Editing a nanobody against an acyl carrier protein

The target is the acyl carrier protein from a Rhodospirillaceae bacterium.

Target sequence: MATGTDHQPSPDTFAALYEVIGGFNKTGTVLTPGTRFSEDLNFDSLVVMEFVAEVEDRFDISVPLNLLPDIATIADFAVALEKIVAEDRR

Starting nanobody, numbered sequentially along the chain: EVQLVESGGGLVQAGGSLRLFCAASGFTISGYSVAWLRQAPGKRREWVALISRGGRTLYADSVKDRFTISRDNAKNTVSLQMNSLKPEDTAIYFCARRITVSEYLWGQGTQVTVSS

In silico complex, binder last:
Amino acid sequence: MATGTDHQPSPDTFAALYEVIGGFNKTGTVLTPGTRFSEDLNFDSLVVMEFVAEVEDRFDISVPLNLLPDIATIADFAVALEKIVAEDRR
Amino acid sequence: EVQLVESGGGLVQAGGSLRLFCAASGFTISGYSVAWLRQAPGKRREWVALISRGGRTLYADSVKDRFTISRDNAKNTVSLQMNSLKPEDTAIYFCARRITVSEYLWGQGTQVTVSS
């Protein structure tokens, strides 16, 4: 469970991300918060864009694409995702 | 058989417009995310635009606000409206859809040439 008001990704956010990533997990890697999109999952730019589109559909949000260079791990994306959802794109 | 076929390419002056079409056969196009990519001479193929199964659209920064991707489920096609074309948009344009987690179905490509 979340601990107070600190922004930490919830287990529900990770579970949702793992479901979406599962459709793109060509290496069969076990998914953890520290799993890296490029190095561990071998995502190229097209796979990343398809993944982002599926996340947008699932969470009904718009993901600013300029955030993607700063995201290396699933945890990084989960943090960004919860921030986007909470801010409702302000 | 499962195929994608691009059409609509041609020669156009800078500032002009073209509409590309990606026709699917052997599968229902709305069941898949479909992307447009392009490859200029001597360069790597780069992503341009994508439409998701749910109809969400994504664009590369270099084409945002100039290109529009759309899907016509009745015609089983995806199209790319390209406005305000620049010489740097000159490339072979391909549409693609995923087959497996690591494999994509590609069309043959359609040439777009933008003259100054």
């Amino acid at each position: 469970m979340a601990t107070g008001t600190d922004h930490q990704p919830s287990p529900d956010t990770f579970a949702a991300l793992y479901e979406v990533i599962g459709g793109f997990n060509k290496t069969g890697t076990v998914l953890t918060p520290g799993t890296r999109f490029s190095e561990d999952l071998n995502f190229d730019s097209l796979v990343v864009m398809e993944f982002v589109a599926e996340v947008e559909d699932r969470f009904d949000i718009s993901v600013p694409l300029n955030l993607l260079p700063d995201i290396a791990t699933i945890a990084d994306f989960a943090v960004a995702l919860e921030k986007i959802v909470a801010e409702d794109r302000r | 058989e499962v195929q994608l076929v691009e059409s609509g390419g041609g020669l156009v002056q800078a500032g002009g417009s073209l509409r590309l079409f990606c026709a699917a056969s052997g599968f229902t196009i709305s069941g898949y995310s479909v992307a447009w990519l392009r490859q200029a001479p001597g360069k790597r193929r780069e992503w341009v635009a994508l439409i998701s199964r749910g109809g969400r659209t994504l664009y590369a920064d270099s084409v945002k606000d100039r290109f529009t991707i759309s899907r016509d489920n009745a015609k089983n096609t995806v199209s790319l409206q390209m406005n305000s074309l620049k010489p740097e948009d000159t490339a072979i344009y391909f549409c693609a859809r995923r087959i497996t987690v690591s494999e994509y179905l590609w069309g043959q490509g359609t040439q777009v040439t933008v003259s100054s």

Every effect described here rests on a computer's assessment of a predicted interface, so structures and outcomes alike are computed rather than measured.

The starting design is the first baseline, and its Y104, in CDR3, rests against target L46, V47 and E50. With Y to D at position 104, would the binder hold the target more firmly?

Result: No, it is predicted to hold less firmly, and the variant cannot be placed reliably on the target. Aspartate probably gives up the ring's nonpolar contact while bringing a negative charge near target E50.

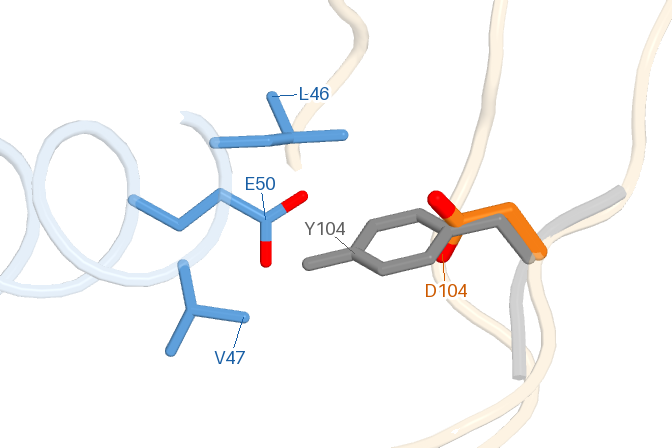
Y to D at position 104, overlaid on the baseline pose, with the old side chain gray, the new one orange and target L46, V47 and E50 blue. Each close-up shows one of several predicted models, with close polar atoms joined by dashes; only those that persist from model to model count as bonds in the text.

Is binding preserved, improved or reduced after Y to S at position 104, which replaces the same ring beside target L46, V47 and E50?

Result: Predicted binding is reduced, and the pose is uncertain. Serine is neutral, so charge repulsion cannot explain both edits here. The likelier shared cause is that neither small polar side chain covers this nonpolar patch.

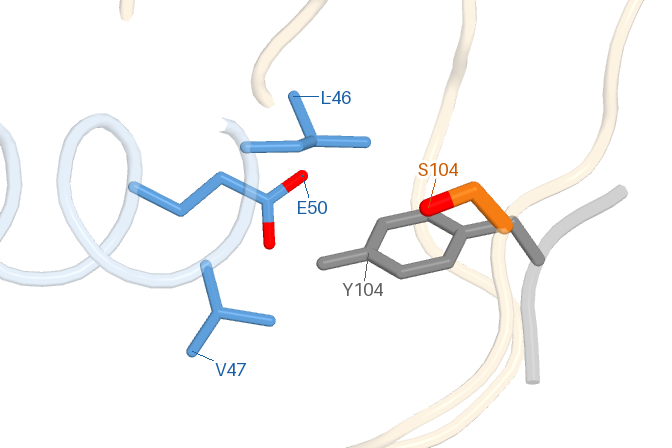
Y to S at position 104, with target L46, V47 and E50.

In the binder's CDR2, S52 touches target A53 and hydrogen bonds to target D57, while R53 forms a salt bridge with target E54. How does a variant with S to A at position 52 and R to K at position 53 compare with the baseline?

Result: It probably underperforms, and no dependable arrangement emerges. Alanine lacks the hydroxyl for a hydrogen bond, and lysine keeps the charge with a shorter reach than arginine. Either edit could be responsible.

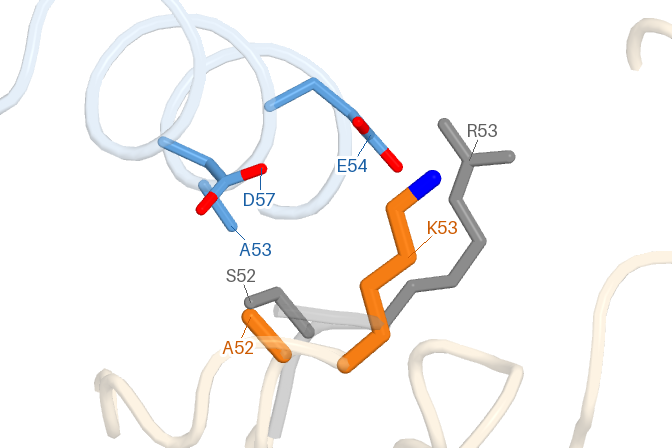
S to A at position 52 and R to K at position 53, with target A53, E54 and D57.

Also in CDR2, binder L50 lies against target M49 and E50, and binder L58 against target M49, V52, A53 and L65. What would you anticipate from L to F at position 50 together with L to V at position 58?

Result: A decline in predicted binding, with the new contacts unresolved. Both leucines meet target M49, and enlarging one while shortening the other may spoil the fit around it, though their effects cannot be separated.

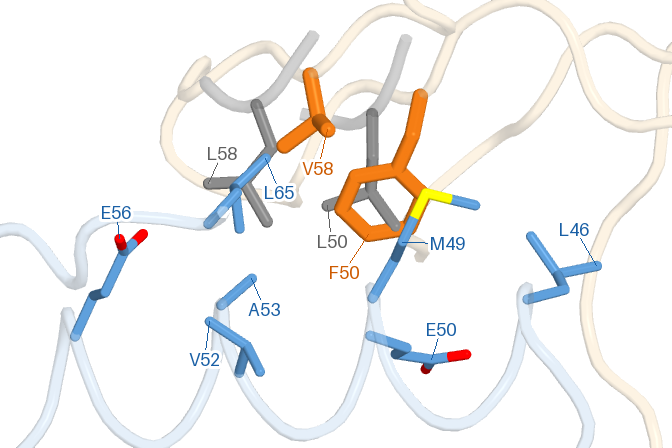
L to F at position 50 and L to V at position 58, with target residues including M49, E50, V52, A53 and L65.

Binder L50 and Y104 both touch target E50, the first also meeting target M49 and the second target L46 and V47. Does a variant with L to V at position 50 and Y to F at position 104 bind better or worse than the baseline?

Result: Worse, by prediction, and its placement is unclear. Valine may fall short of target M49, or the tyrosine hydroxyl may matter in this setting. The pair does not tell us which.

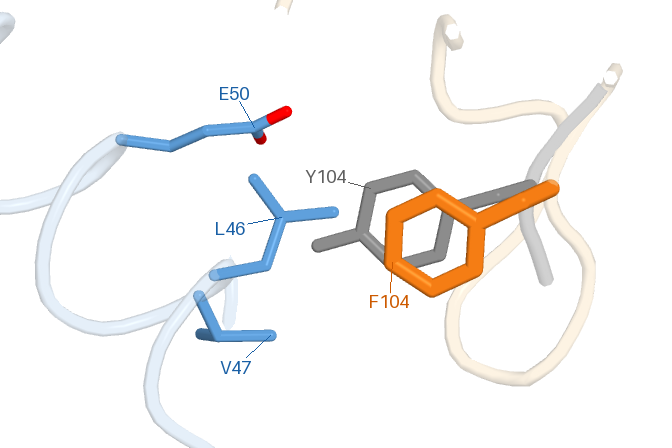
Y to F at position 104, overlaid on the baseline pose, with target L46, V47 and E50.

Binder Y59, in CDR2, only grazes target L65. With Y to F at position 59, would the binder hold on more firmly?

Result: No, it is expected to hold about as firmly as before. Phenylalanine brushes target L65 just as lightly, which suggests that the hydroxyl contributes little at this edge of the interface. The baseline keeps its tyrosine.

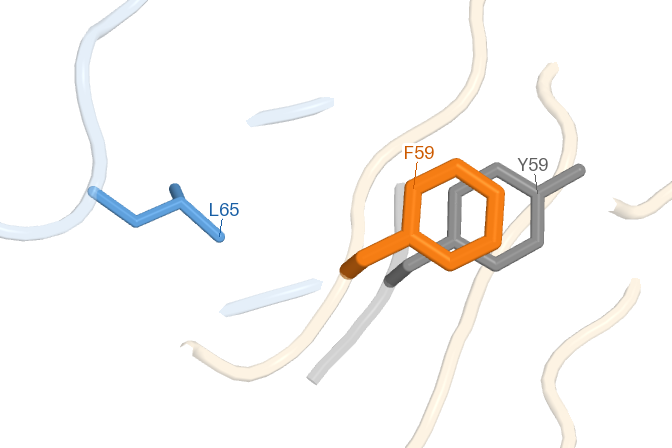
Y to F at position 59, with target L65.

Is binding preserved, improved or reduced after L to A at position 50, where the binder's leucine meets target M49 and E50?

Result: Greatly reduced in the prediction, which finds no trustworthy pose. This edit isolates position 50. A lone methyl group probably leaves a gap where leucine fills the space against the target helix.

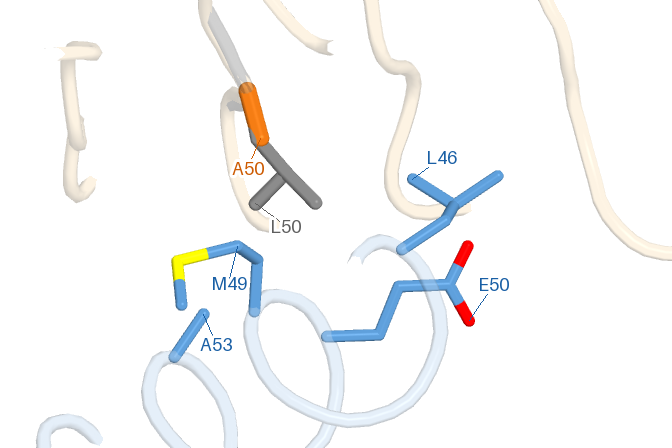
L to A at position 50, overlaid on the baseline pose, with target L46, M49, E50 and A53.

Binder S33, in CDR1, sits against target E50. How does S to P at position 33 compare with the baseline?

Result: It probably matches the baseline, and the edit is not kept. Proline makes no consistent contact with the target, so the serine's contact appears dispensable.

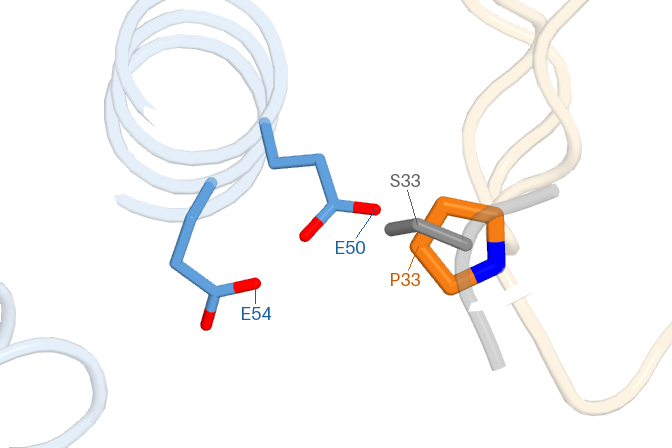
S to P at position 33, with target E50 and E54.

What would you anticipate from L to Y at position 50, which puts an aromatic ring in place of the leucine touching target M49 and E50?

Result: A large decline in predicted binding, with no settled placement. Tyrosine is probably too bulky for the space. Together with the alanine variant, this suggests a site that needs something close to leucine's size and shape.

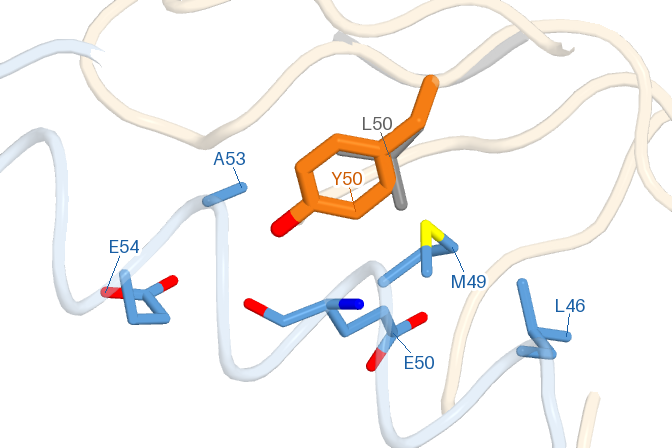
L to Y at position 50, overlaid on the baseline pose, with target L46, M49, E50, A53 and E54.

Binder S52 touches target A53 and hydrogen bonds to target D57. Nearby in CDR2, binder R56 lies along target E56, D57 and D60, forms salt bridges with the last two, and hydrogen bonds to the target backbone at E56 and I61. Is binding better or worse with S to K at position 52 and R to V at position 56?

Result: Far worse, as modelled, and the new contacts cannot be read. Valine cannot reproduce the arginine's polar network, and lysine may crowd the serine's site. Either or both could account for the drop.

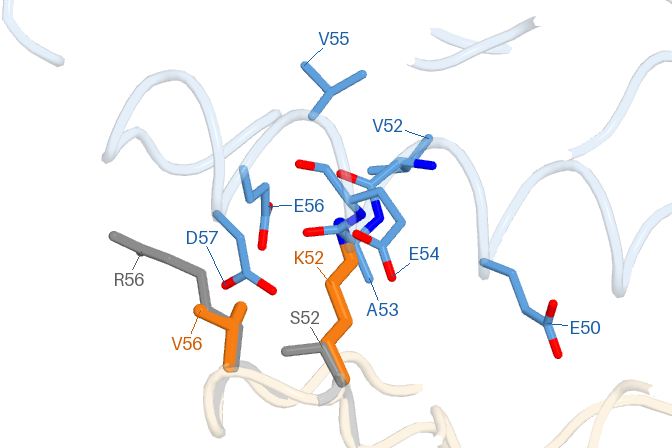
S to K at position 52 and R to V at position 56, overlaid on the baseline pose, with target residues including A53, E56 and D57.

Binder G54, in CDR2, makes only faint contact with target D57. With G to K at position 54, would the binder hold on more firmly?

Result: Yes, it is predicted to hold more firmly, and this variant becomes the baseline. Binder K54 rests against target D57, hydrogen bonds to it through its own backbone, and also bonds to that residue's backbone. These contacts probably help, as may a positive charge beside an acidic stretch, although no salt bridge appears.

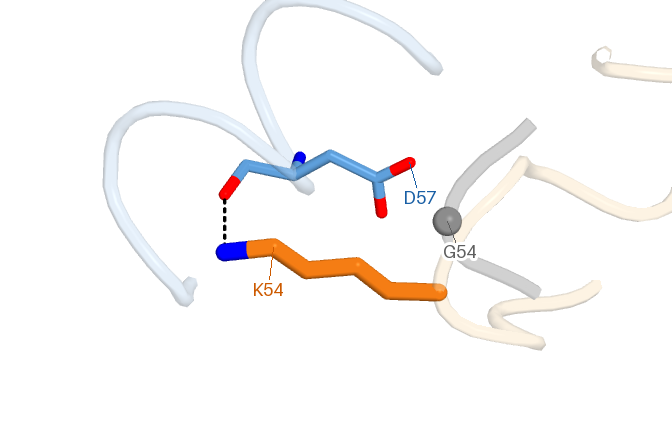
G to K at position 54, with target D57.

In this baseline's CDR3, S102 touches target K26, and Y104 touches target L46 and E50. Is binding preserved, improved or reduced after S to D at position 102 and Y to L at position 104?

Result: Predicted binding is greatly improved, and both edits join K54 in the baseline. Binder D102 still touches target K26, L104 touches only target L46, and binder R98 loses a hydrogen bond to the backbone of target G23. The contacts therefore do not explain the gain. Aspartate may complement the target lysine's charge, and leucine may supply the nonpolar cover that aspartate and serine lack at position 104, but neither edit can be credited alone.

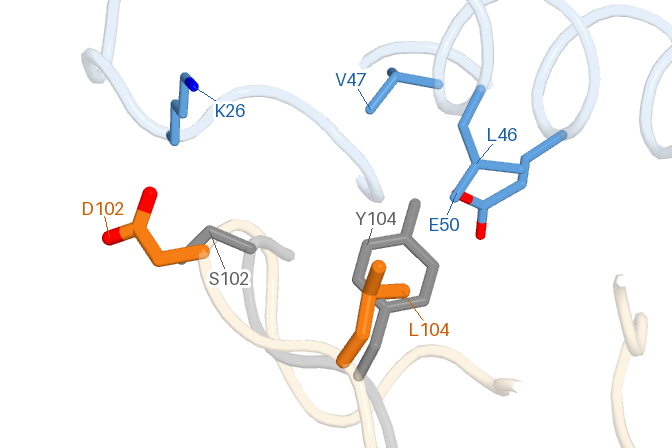
S to D at position 102 and Y to L at position 104, with target K26, L46, V47 and E50.

Binder S52 still hydrogen bonds to target D57. How does S to R at position 52 compare with the baseline?

Result: It probably underperforms by a wide margin, and its position on the target is unresolved. Arginine could in principle pair with aspartate, but there seems to be too little room here for so long a side chain.

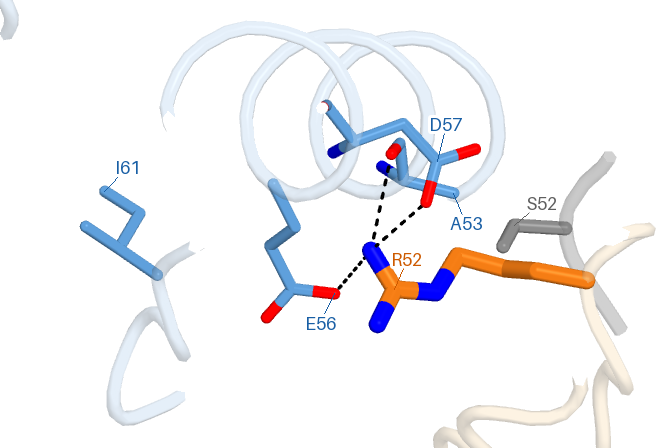
S to R at position 52, with target A53, E56, D57 and I61.

Binder K54 lies against target D57 and shares hydrogen bonds with it. What would you anticipate from K to G at position 54, which restores the starting residue?

Result: A decline in predicted binding, so lysine stays. Glycine keeps the hydrogen bond from its own backbone but loses the packing and the bond to the target's backbone. This suggests that the lysine side chain itself contributes.

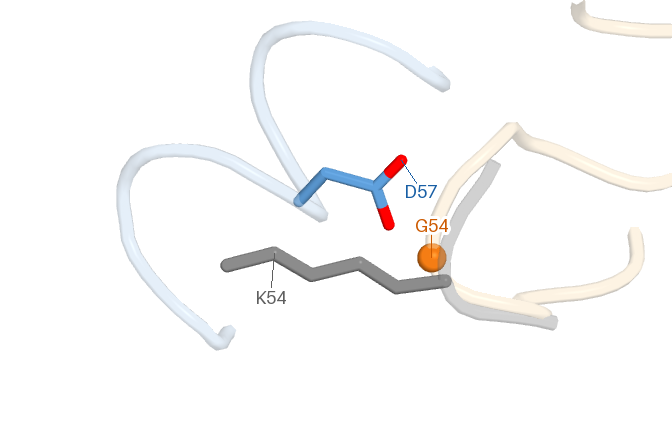
K to G at position 54, with target D57.

Does the binder do better or worse with S to K at position 52 alone, replacing the serine that hydrogen bonds to target D57?

Result: Far worse; computed binding drops sharply and no reliable pose is found. Binder R56 is intact this time, so the lysine is enough to do the damage. As with arginine, crowding probably outweighs any attraction to the acidic surface.

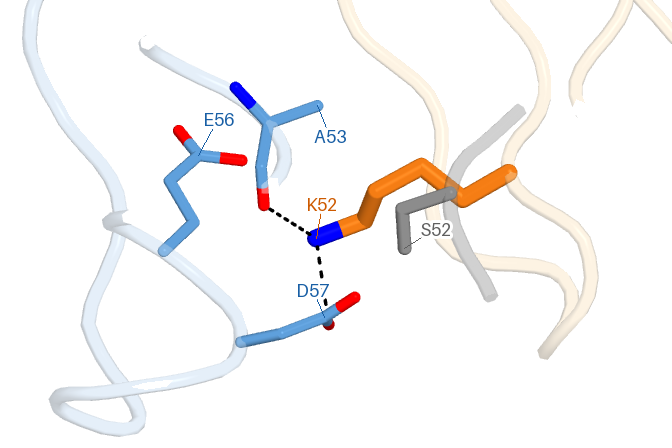
S to K at position 52, with target A53, E56 and D57.

Binder L50 meets target M49 and E50, while binder R98, in CDR3, lies against target F24 and E50 and forms a salt bridge with the latter. With L to F at position 50 and R to H at position 98, would the binder hold on more firmly?

Result: No, it is predicted to hold far less firmly, in an uncertain orientation. Histidine is shorter and mostly uncharged, so it probably loses the salt bridge, while phenylalanine may crowd position 50. Their shares of the loss are unknown.

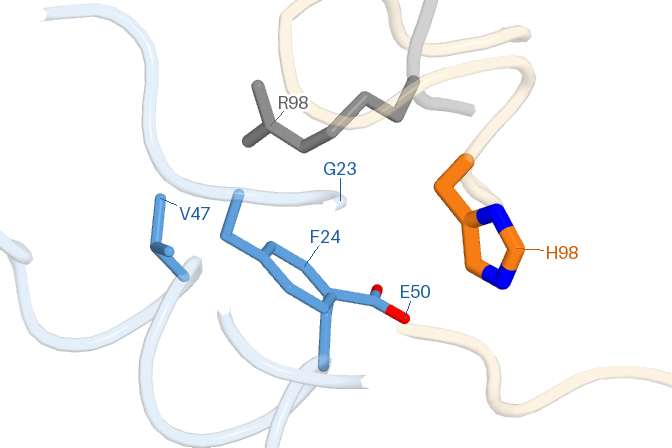
R to H at position 98, with target G23, F24, V47 and E50.

Binder V101, in CDR3, touches target F24 and K26. Is binding preserved, improved or reduced after V to P at position 101?

Result: Predicted binding is improved, and the edit is carried forward. Proline keeps both contacts and adds target G23 and N25, where a helix gives way to a loop. Its ring may fit that contour better, and it may also steady CDR3.

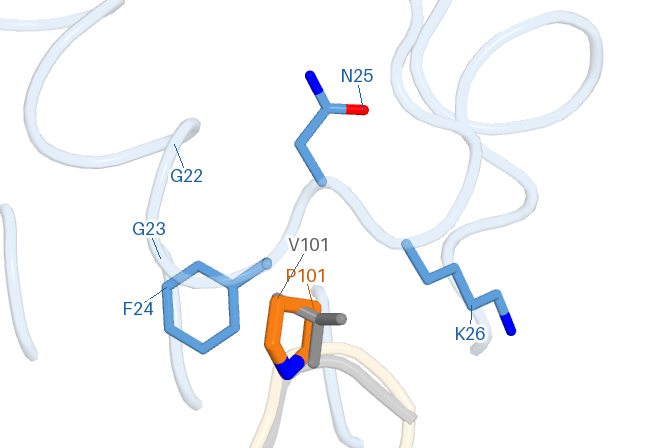
V to P at position 101, with target G22, G23, F24, N25 and K26.

The best design overall combines G to K at position 54, V to P at position 101, S to D at position 102 and Y to L at position 104. It is predicted to bind far better than the starting design, and its interface is modelled with confidence.

Final sequence: EVQLVESGGGLVQAGGSLRLFCAASGFTISGYSVAWLRQAPGKRREWVALISRKGRTLYADSVKDRFTISRDNAKNTVSLQMNSLKPEDTAIYFCARRITPDELLWGQGTQVTVSS

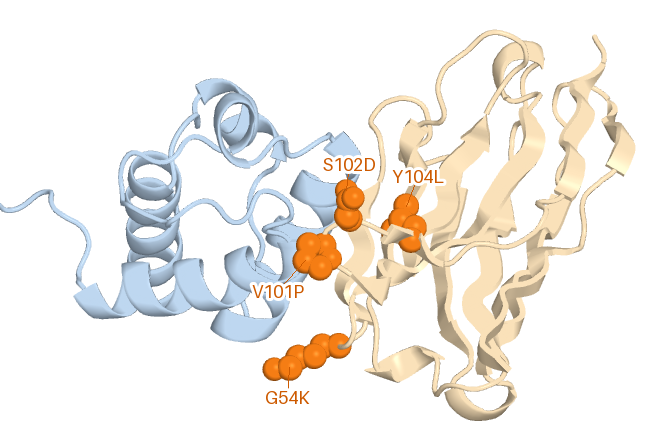
The whole final complex, with the target pale blue, the binder pale orange and the side chains that differ from the start as orange spheres.

What does this target want from a binder? The predictions favor well-fitted nonpolar side chains along its helical face. Binder L37, W47 and L104 gather around target L46, and binder W47, L50 and L58 around target M49. Leucine is favored at position 50, where both alanine and tyrosine are very costly. Position 104 accommodates tyrosine, or leucine alongside D102, whereas small polar residues fare poorly.

Opposite the target's acidic residues, the favored design carries positive side chains. Binder R98 pairs with target E50, binder R53 with target E54, and binder R56 with target D60, although none of these arginines is edited alone. Lysine at position 54, against target D57, is supported by both its addition and its removal. Position 52 calls for restraint: the predictions favor a small, hydrogen-bonding serine there and strongly disfavor lysine and arginine.

Against target G23 to K26, the predictions favor proline at binder position 101, with aspartate at 102 supported only as part of a pair. Binder positions 33 and 59 appear indifferent to the edits tried. The main things to avoid are resizing L50, lengthening S52, putting a small polar residue at 104 and, less certainly, giving up the binder's arginine salt bridges.